# Designing a minibinder against an NgoFVII B3-like domain

An isoleucine on a helix of the target is the landmark of this site, a hydrophobic side chain set among polar and charged neighbors. The target is the C-terminal B3-like DNA-binding domain-containing protein of the NgoFVII type II restriction endonuclease family, from Pasteurellaceae, and the binder is a 91-residue miniprotein. All structures and binding effects described here come from computation, not from experiments.

Target sequence: MGQIEQTLLDENGELPQRSGLNWGQRDGREPNQAYIKISSTNYGFFPRDTQFKIITEDGYSFICSIAQENGKAIHTPNDNSEFGRYFREKLGIPLGAPIKTSDLIKYGRTSIHFYKINSNIYKMKF

Starting binder: MLYFAAILFKDKKGEEKIRVYALLEDERGSIPAASPPMSIEAFKKVIGPVFSKEEIEEILKKLSEGGGVAMIPVSEELFERIKEVIEEYKQ

A model of the two together, with the target as the first chain:
């Protein structure tokens, strides 16, 4: 049973400007680099110490793993910019641009919904 | 077009908070006014001069059931009033 909702907002109700989806906005990084932070209430949903696949309704597929230190995060280890490009395209903003809280407001969602399909395959809805 | 917008989130202590916005429909969503986080109770008081009790309950329902976002088109007159109540709350 097999679904969770993961907020993209921090505790102040803002999209982080230099972490998560904006991880690449730090100096010296490729601007689209991103990860999805996982809240402590959701830590057990994804498998640990193995890679898994996330698929989307609009036909994308991501090879993912969980980073275990400092609050769990979903990474795409083969290309750290895959999530950053995906979310920018979904939000309708230019690749490389910082994502703003207003982009999420206009989009109408501030969270991602994840569904477990099987032990190695998950679905993401955004 | 001109919007009232609100987002619902949990603060550091796990308490539900709302931020409200006067928002313009443009490419990236310009925000002439935004509130600091407020409790649900403060939210009801702050926007009470702008929306009816029934409208406030509909907004709260959208926030709880609609992915944490409410976005409502408003007249120019109402938009200016929303900016005023946001600025009054910030003081």
């Amino acid at each position: 049973m097999g679904q969770i909702e993961q907020t993209l907002l921090d505790e102040n109700g803002e999209l982080p400007q230099r972490s998560g989806l904006n991880w690449g906005q730090r100096d010296g990084r490729e601007p689209n680099q991103a990860y999805i932070k996982i809240s402590s209430t959701n830590y057990g949903f994804f498998p640990r110490d193995t890679q898994f696949k996330i698929i989307t309704e609009d036909g994308y597929s991501f090879i993912c793993s969980i980073a275990q230190e400092n609050g769990k995060a979903i990474h795409t280890p083969n290309d750290n910019s895959e999530f950053g490009r995906y979310f920018r395209e979904k939000l309708g903003i230019p690749l490389g641009a910082p994502i703003k809280t207003s982009d999420l407001i206009k989009y109408g969602r501030t969270s991602i919904h994840f569904y477990k399909i099987n032990s190695n395959i998950y679905k993401m809805k955004f | 077009m001109l919007y009232f917008a609100a987002i619902l989130f949990k603060d550091k202590k796990g308490e539900e908070k709302i931020r409200v916005y006067a928002l313009l429909e443009d490419e990236r969503g310009s925000i002439p006014a935004a509130s600091p986080p407020m409790s649900i109770e403060a939210f009801k008081k702050v926007i009470g001069p702008v929306f009816s009790k029934e409208e406030i309950e509909e907004i709260l329902k959208k926030l709880s059931e609609g992915g944490g976002v409410a976005m409502i088109p408003v007249s120019e007159e109402l938009f200016e009033r929303i900016k005023e109540v946001i600025e009054e709350y910030k003081q």

That isoleucine is Ile105, and in the starting model the binder's strands cover it with Ile7, Tyr21, Leu23, Val69 and Met71. On one side, the binder's Phe9, Lys12 and Arg19 meet the target loop running from Glu11 to Glu14. On another, a binder loop carrying Asp26, Glu27, Arg28 and Ile31 lies along the target's helix and the segment before it. Each design is built on, and compared with, the best one so far, called the parent sequence.

## Design 1: I7V

I7V is predicted to weaken binding. On the binder's first strand, Ile7 touches both Gly13 and Ile105 of the target, linking loop and helix. Valine, one carbon shorter, keeps Ile105 but no longer reaches Gly13. That lost reach is the likely cost, and isoleucine stays.

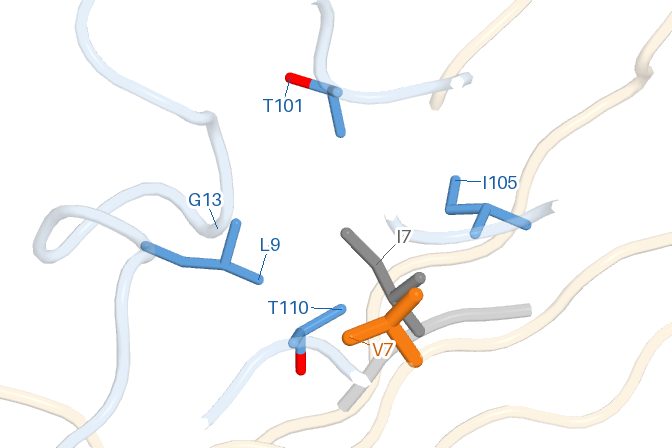
Close-up of I7V with the old side chain in gray, the new one in orange, and target residues, including Gly13 and Ile105, in blue. Here and below, any dashes link polar atoms that lie close in one sampled model; some don't hold up in repeat predictions, and the text doesn't count them.

## Design 2: V69H

With V69H, predicted binding weakens sharply. Val69, on the binder's third strand, sits against the target's Ile105, Gly108 and Arg109. The histidine version yields no reliable model of the complex, so its contacts cannot be read. A larger, polar ring plausibly does not fit so near the target's backbone. Valine is retained.

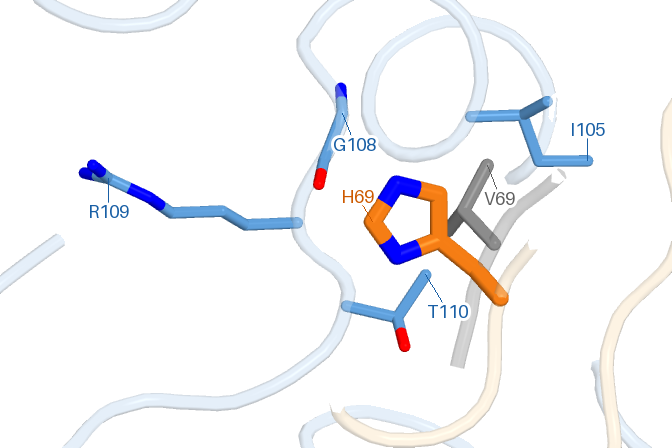
Close-up of V69H with the target's Ile105, Gly108, Arg109 and Thr110.

## Design 3: L23M

L23M is predicted to strengthen binding. From the binder's second strand, leucine contacts only the target's Ile105, whereas methionine also lies against Ser102 and Lys106. Its longer, unbranched side chain seems better able to follow the face of the helix while remaining nonpolar. This design becomes the parent sequence.

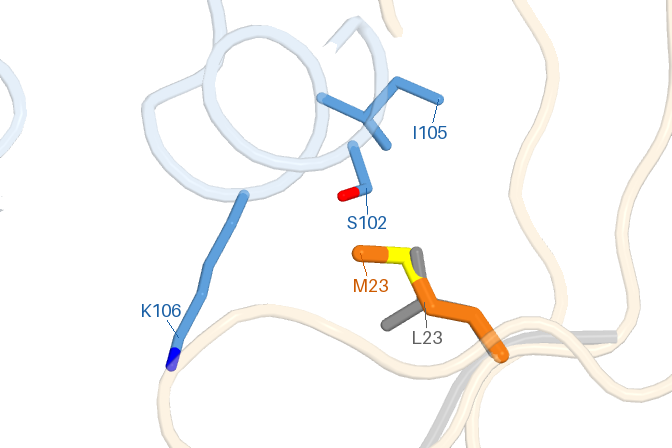
Close-up of L23M with the target's Ser102, Ile105 and Lys106.

## Design 4: M23L/R28K

Together, M23L and R28K are predicted to weaken binding greatly. The restored leucine only grazes the target's Ile105. In the binder's loop, Arg28 normally rests on the target's Ile93 and Lys100, forms a salt bridge with Asp103, and hydrogen-bonds to the backbone of Pro98 and, through its own backbone, to Ser102. Lysine holds no stable contact, and the binder's Asp26 and Glu27 lose their backbone bonds to the target's Lys106.

Leucine is already the poorer choice at 23, but this pair alone cannot tell us the lysine's share. Neither mutation is kept.

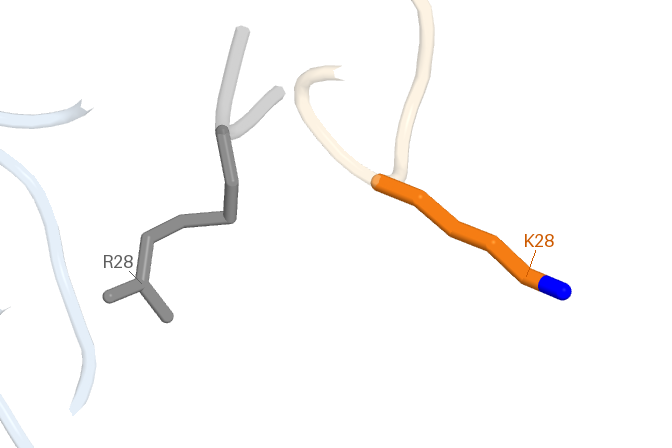
Close-up of R28K with the old binder laid onto the new pose, where no target residue is near enough to be drawn.

## Design 5: R28K

R28K by itself also brings a large predicted weakening of binding. Lysine preserves the charge, yet gives up the arginine's contacts and merely brushes the target's Lys106. The binder's Met23 loses the target's Ser102, and its Glu27 loses Lys106. Charge alone is evidently insufficient: arginine's flat guanidinium group can donate hydrogen bonds in several directions, probably letting it hold the target's Asp103 and Pro98 together. Arg28 remains.

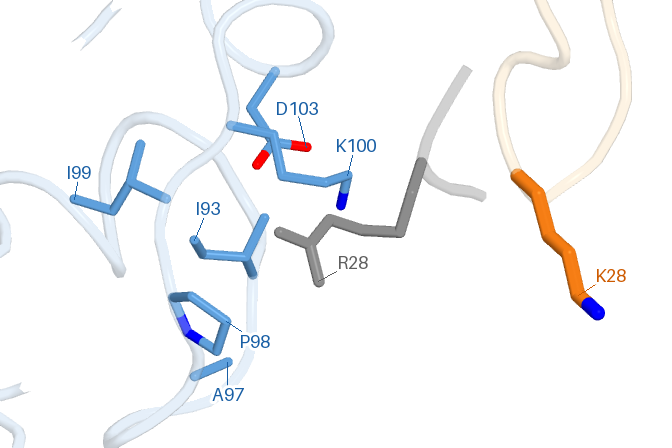
Close-up of R28K with target residues including Ile93, Pro98, Lys100 and Asp103.

## Design 6: G67N

G67N leaves predicted binding about where it is. Gly67, in a binder loop, hydrogen-bonds through its backbone to the target's Thr110. Asparagine gives up that bonding and leans on the target's Arg109 instead. The exchange may simply be an even one, and the parent sequence stands.

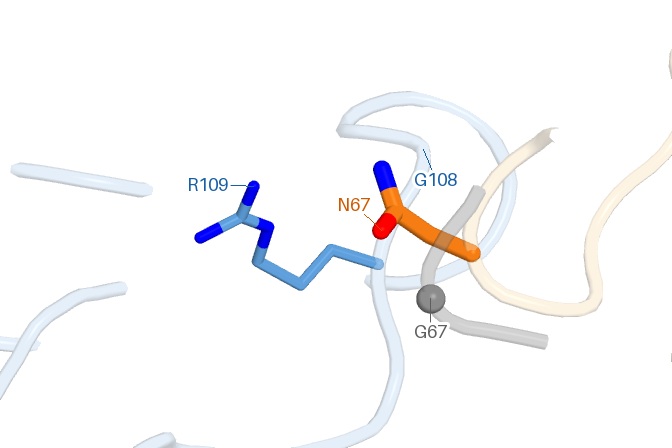
Close-up of G67N with the target's Gly108 and Arg109.

## Design 7: G68K

No clear change in binding is predicted for G68K. This loop glycine of the binder has no lasting contact with the target, and lysine only skims the target's Glu5 and Thr110, without forming a salt bridge. Elsewhere, the binder's Arg19 stops packing against the target's Glu14, at no evident cost. The mutation is not adopted.

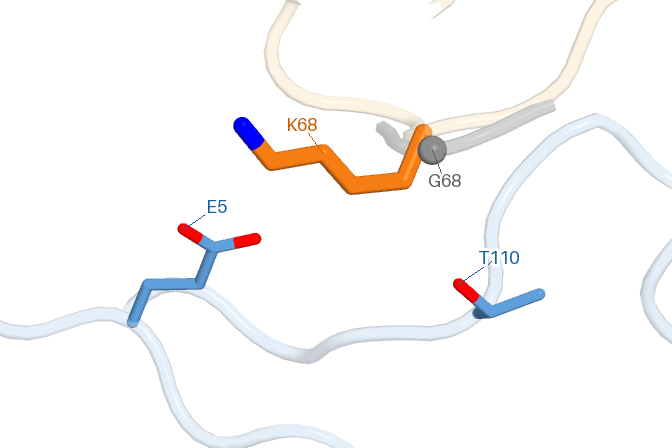
Close-up of G68K with the target's Glu5 and Thr110.

## Design 8: M71L

Binding is predicted to weaken with M71L. Met71 extends from the binder's third strand onto the target's Ile105 and Lys106, and leucine makes only glancing contact with either. Both side chains are hydrophobic, so, as at position 23, reach and shape appear to make the difference. Methionine stays.

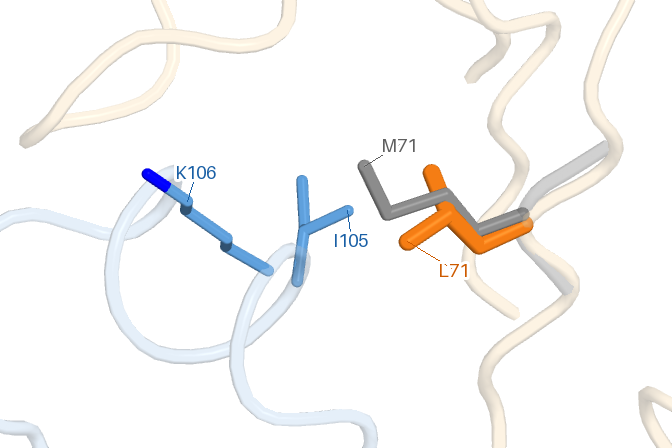
Close-up of M71L with the target's Ile105 and Lys106.

## Design 9: M23D

M23D is predicted to weaken binding severely. One might expect an aspartate to pair with the target's Lys106, but it makes no steady contact, and the methionine's packing on Ser102, Ile105 and Lys106 disappears. The binder's Asp26 and Glu27 also release Lys106. New contacts, from binder Leu24 to target Lys106 and from binder Val69 to target Thr110, do not compensate. A short, charged side chain is presumably a poor cover for the target's Ile105, and Met23 is retained.

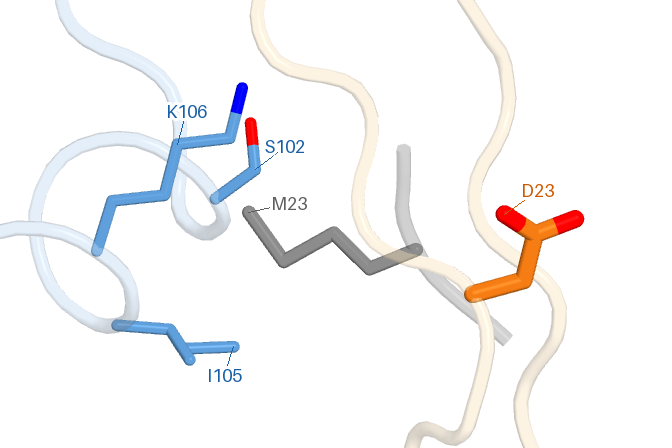
Close-up of M23D with the target's Ser102, Ile105 and Lys106.

## Design 10: D26N

For D26N, predicted binding is essentially unchanged. The binder's Asp26 hydrogen-bonds to the target's Lys106 through its backbone, and asparagine does the same. The negative charge therefore seems to contribute little, despite the lysine nearby. The parent sequence keeps its aspartate.

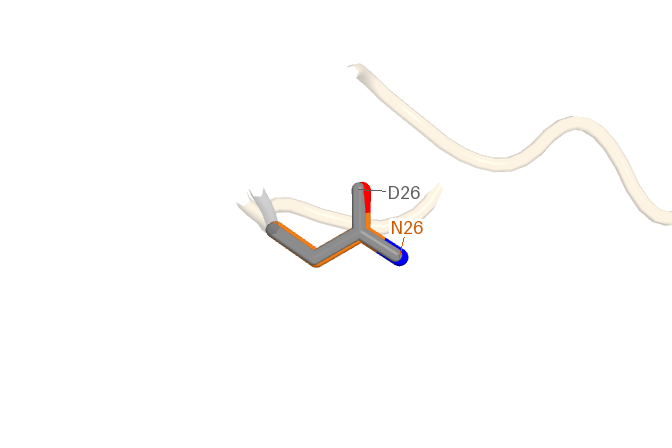
Close-up of D26N, with no target residue near enough to be drawn.

## Design 11: D26S

D26S, too, is predicted to make little difference to binding. Serine is smaller and uncharged, yet the binder's backbone bond to the target's Lys106 survives. This fits a position whose contact comes from the main chain, leaving the side chain some freedom. Serine is not carried forward.

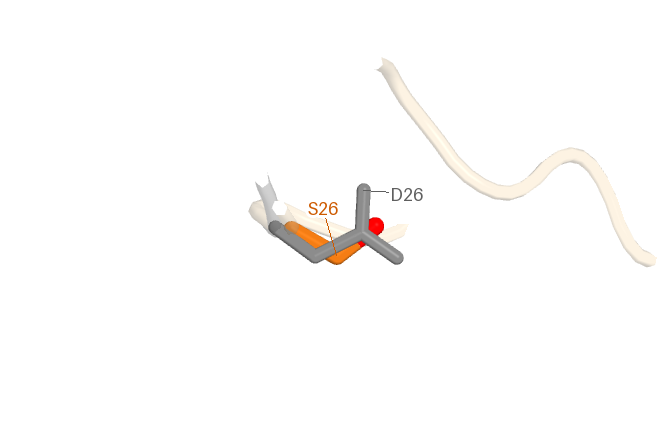
Close-up of D26S, where no target residue lies close enough to appear.

## Design 12: R28S

R28S is predicted to weaken binding substantially. Serine just touches the target's Lys100 and replaces none of the arginine's interactions with Ile93, Pro98 and Asp103. The binder's Glu27 again loses the target's Lys106, although its Val69 picks up Thr110. Taken with the lysine result, this suggests that the position needs both arginine's length and its hydrogen-bonding head. Arg28 stays.

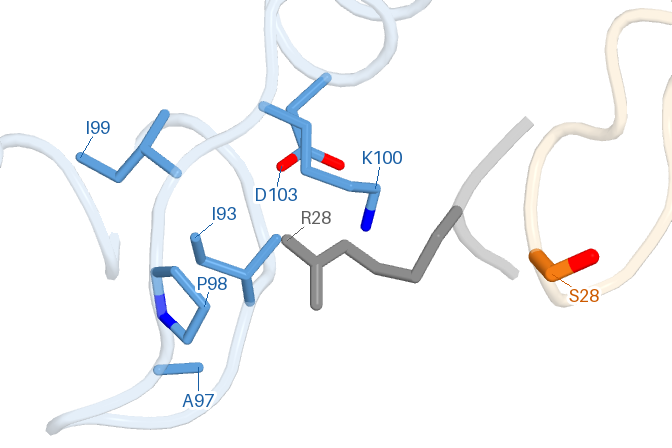
Close-up of R28S with target residues including Ile93, Pro98, Lys100 and Asp103.

## Design 13: G29P

The models predict that G29P strengthens binding. Glycine at this binder loop position scarcely meets the target's Ser102. Proline packs against Ser102 and Lys106, and its backbone accepts a hydrogen bond from the target's Lys100. Nearby, the binder's Glu25 now lies against Lys106 and forms a salt bridge with it.

There are losses too: the binder's Met23 and the backbone of its Arg28 let go of the target's Ser102, and Asp26 loses its bond to Lys106. Proline probably wins by adding packing surface and stiffening the loop beside Arg28. This is the new parent sequence.

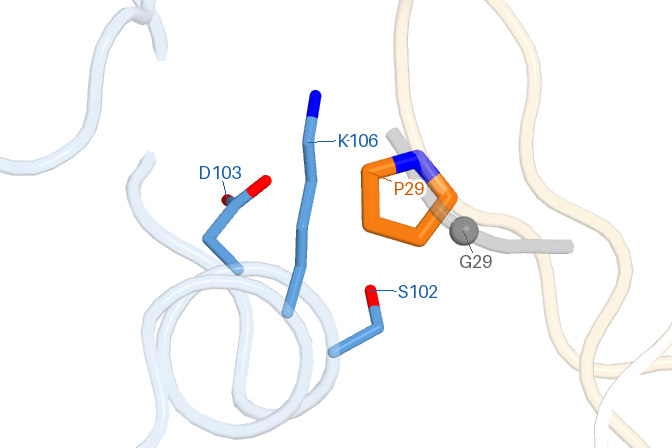
Close-up of G29P with the target's Ser102, Asp103 and Lys106.

## Design 14: P32I

P32I has no appreciable effect on predicted binding. Neither proline nor isoleucine at this binder loop position engages the target consistently. Small shifts occur elsewhere: the binder's Met23 regains the target's Ser102, while its Phe9 loses Glu11 and its Glu27 loses Lys106. They appear to balance out, and Pro32 remains.

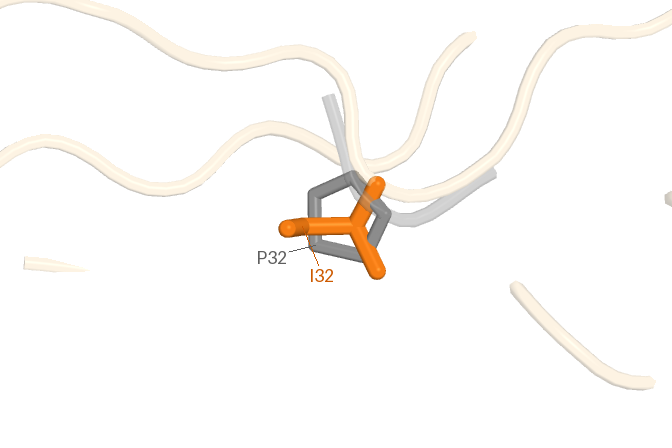
Close-up of P32I, with no target residue within drawing range.

## Design 15: D26E/S64I

Predicted binding holds level with D26E/S64I. In the current parent sequence, Asp26 only brushes the target's Lys106, and the longer glutamate does no more. Position 64, on the binder's second helix, has no stable target contact as either serine or isoleucine. Neither mutation adds anything visible to the interface, and neither is kept.

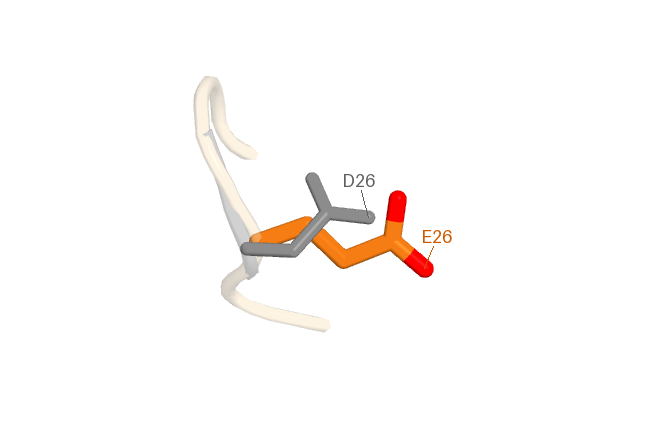
Close-up of D26E, with no target residue close enough to be shown.

## Design 16: R28L/P29D

R28L/P29D is predicted to weaken binding drastically, and no dependable bound arrangement emerges. Leucine cannot supply the binder arginine's bonds to the target's Asp103 and Pro98, while aspartate removes the proline ring that rests on Ser102 and Lys106. Earlier designs make the loss of Arg28 a strong suspect, but the two effects cannot be separated here. The parent sequence is unchanged.

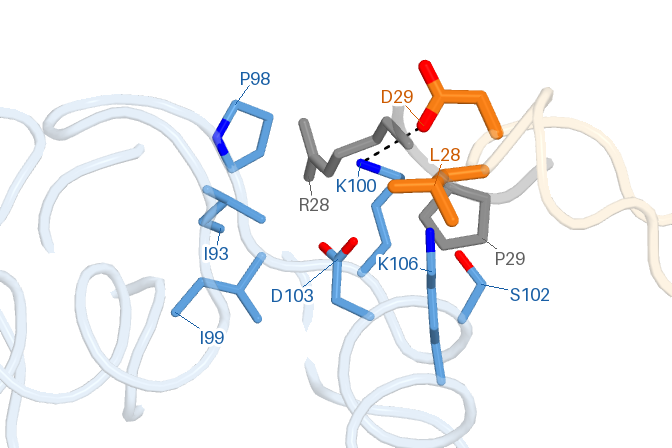
Close-up of R28L/P29D with target residues including Pro98, Ser102, Asp103 and Lys106.

## Design 17: F9A/E25K

A large weakening of binding is predicted for F9A/E25K, which also gives no trustworthy model of the complex. Phe9, on the binder's first strand, lies across the target's Glu11, Asn12 and Gly13, and alanine offers far less surface. Glu25, on the second strand, pairs with the target's Lys106, so lysine could turn attraction into repulsion. Either mutation, or both, might be responsible, and both are dropped.

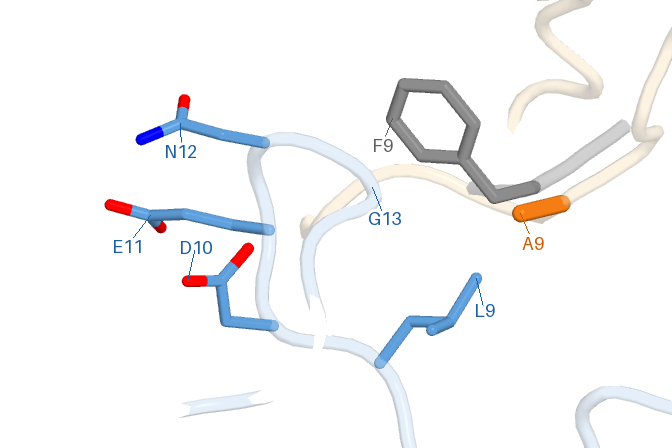
Close-up of F9A with the target loop from Leu9 to Gly13.

## Design 18: A5G/V69A

A5G/V69A is predicted to strengthen binding. Position 5, on the binder's first strand, only grazes the target's Ile105 as either alanine or glycine. Ala69 keeps the valine's contacts with the target's Ile105 and Gly108 but not Arg109. The binder's Met23 recovers the target's Ser102, while its Glu27 loses the bond to Lys106.

The contacts do not readily explain the gain. Smaller side chains may let the strands settle against the helix, which would agree with the V69H result, but neither mutation is tested alone. Both are kept.

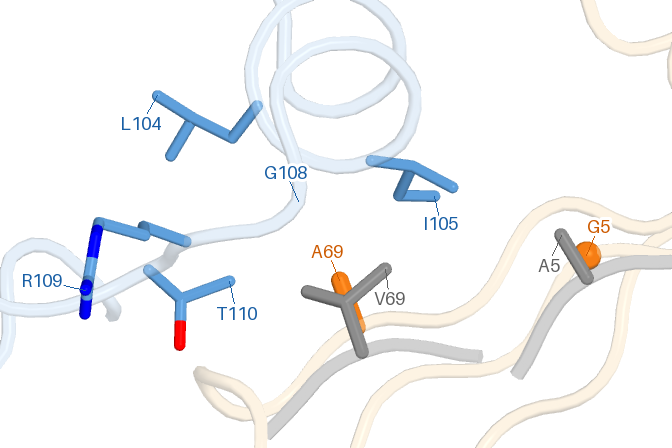
Close-up of A5G/V69A with target residues including Ile105, Gly108 and Arg109.

## What the target wants from a binder

The best sequence overall is design 18, which carries A5G/L23M/G29P/V69A. It is predicted to bind far more strongly than the starting binder, and its interface is modelled with confidence.

Final binder: MLYFGAILFKDKKGEEKIRVYAMLEDERPSIPAASPPMSIEAFKKVIGPVFSKEEIEEILKKLSEGGGAAMIPVSEELFERIKEVIEEYKQ

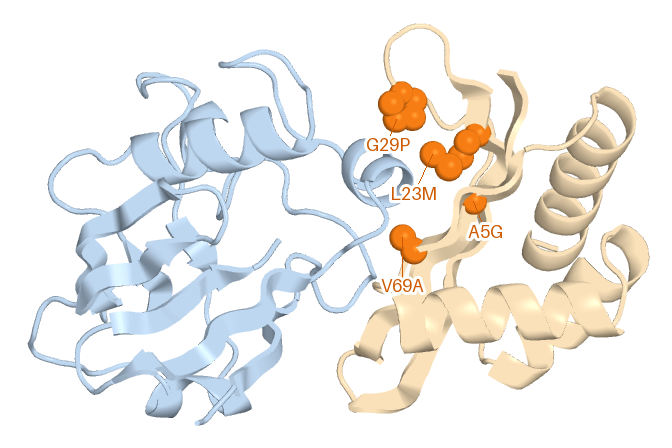
The whole final complex, with the target in pale blue, the binder in pale orange, and side chains that differ from the start as orange spheres.

The predictions favor a closely fitted hydrophobic cover over the target's Ile105, made by the binder's Ile7, Tyr21, Met23, Ala69 and Met71. Reach matters at 7, 23 and 71, where isoleucine beats valine at the first and methionine beats leucine at the other two. Position 69 appears to need a small nonpolar residue, with alanine favored so far only alongside Gly5.

In the binder's loop, they favor Arg28, bonding to the target's Asp103 and Pro98, followed by Pro29 against Ser102 and Lys106. The binder's Phe9 on the target's Glu11 to Gly13 loop and its Glu25 opposite Lys106 are worth preserving, though they are only tested together. The binder's Arg19 also holds the target's Asn12 and Glu14, but is never mutated.

Binder positions 26, 32, 64, 67 and 68 tolerate the substitutions tried without predicted benefit. What the predictions argue against is shortening residue 7 or 71, putting aspartate at 23 or a bulky polar ring at 69, and replacing Arg28, even with lysine.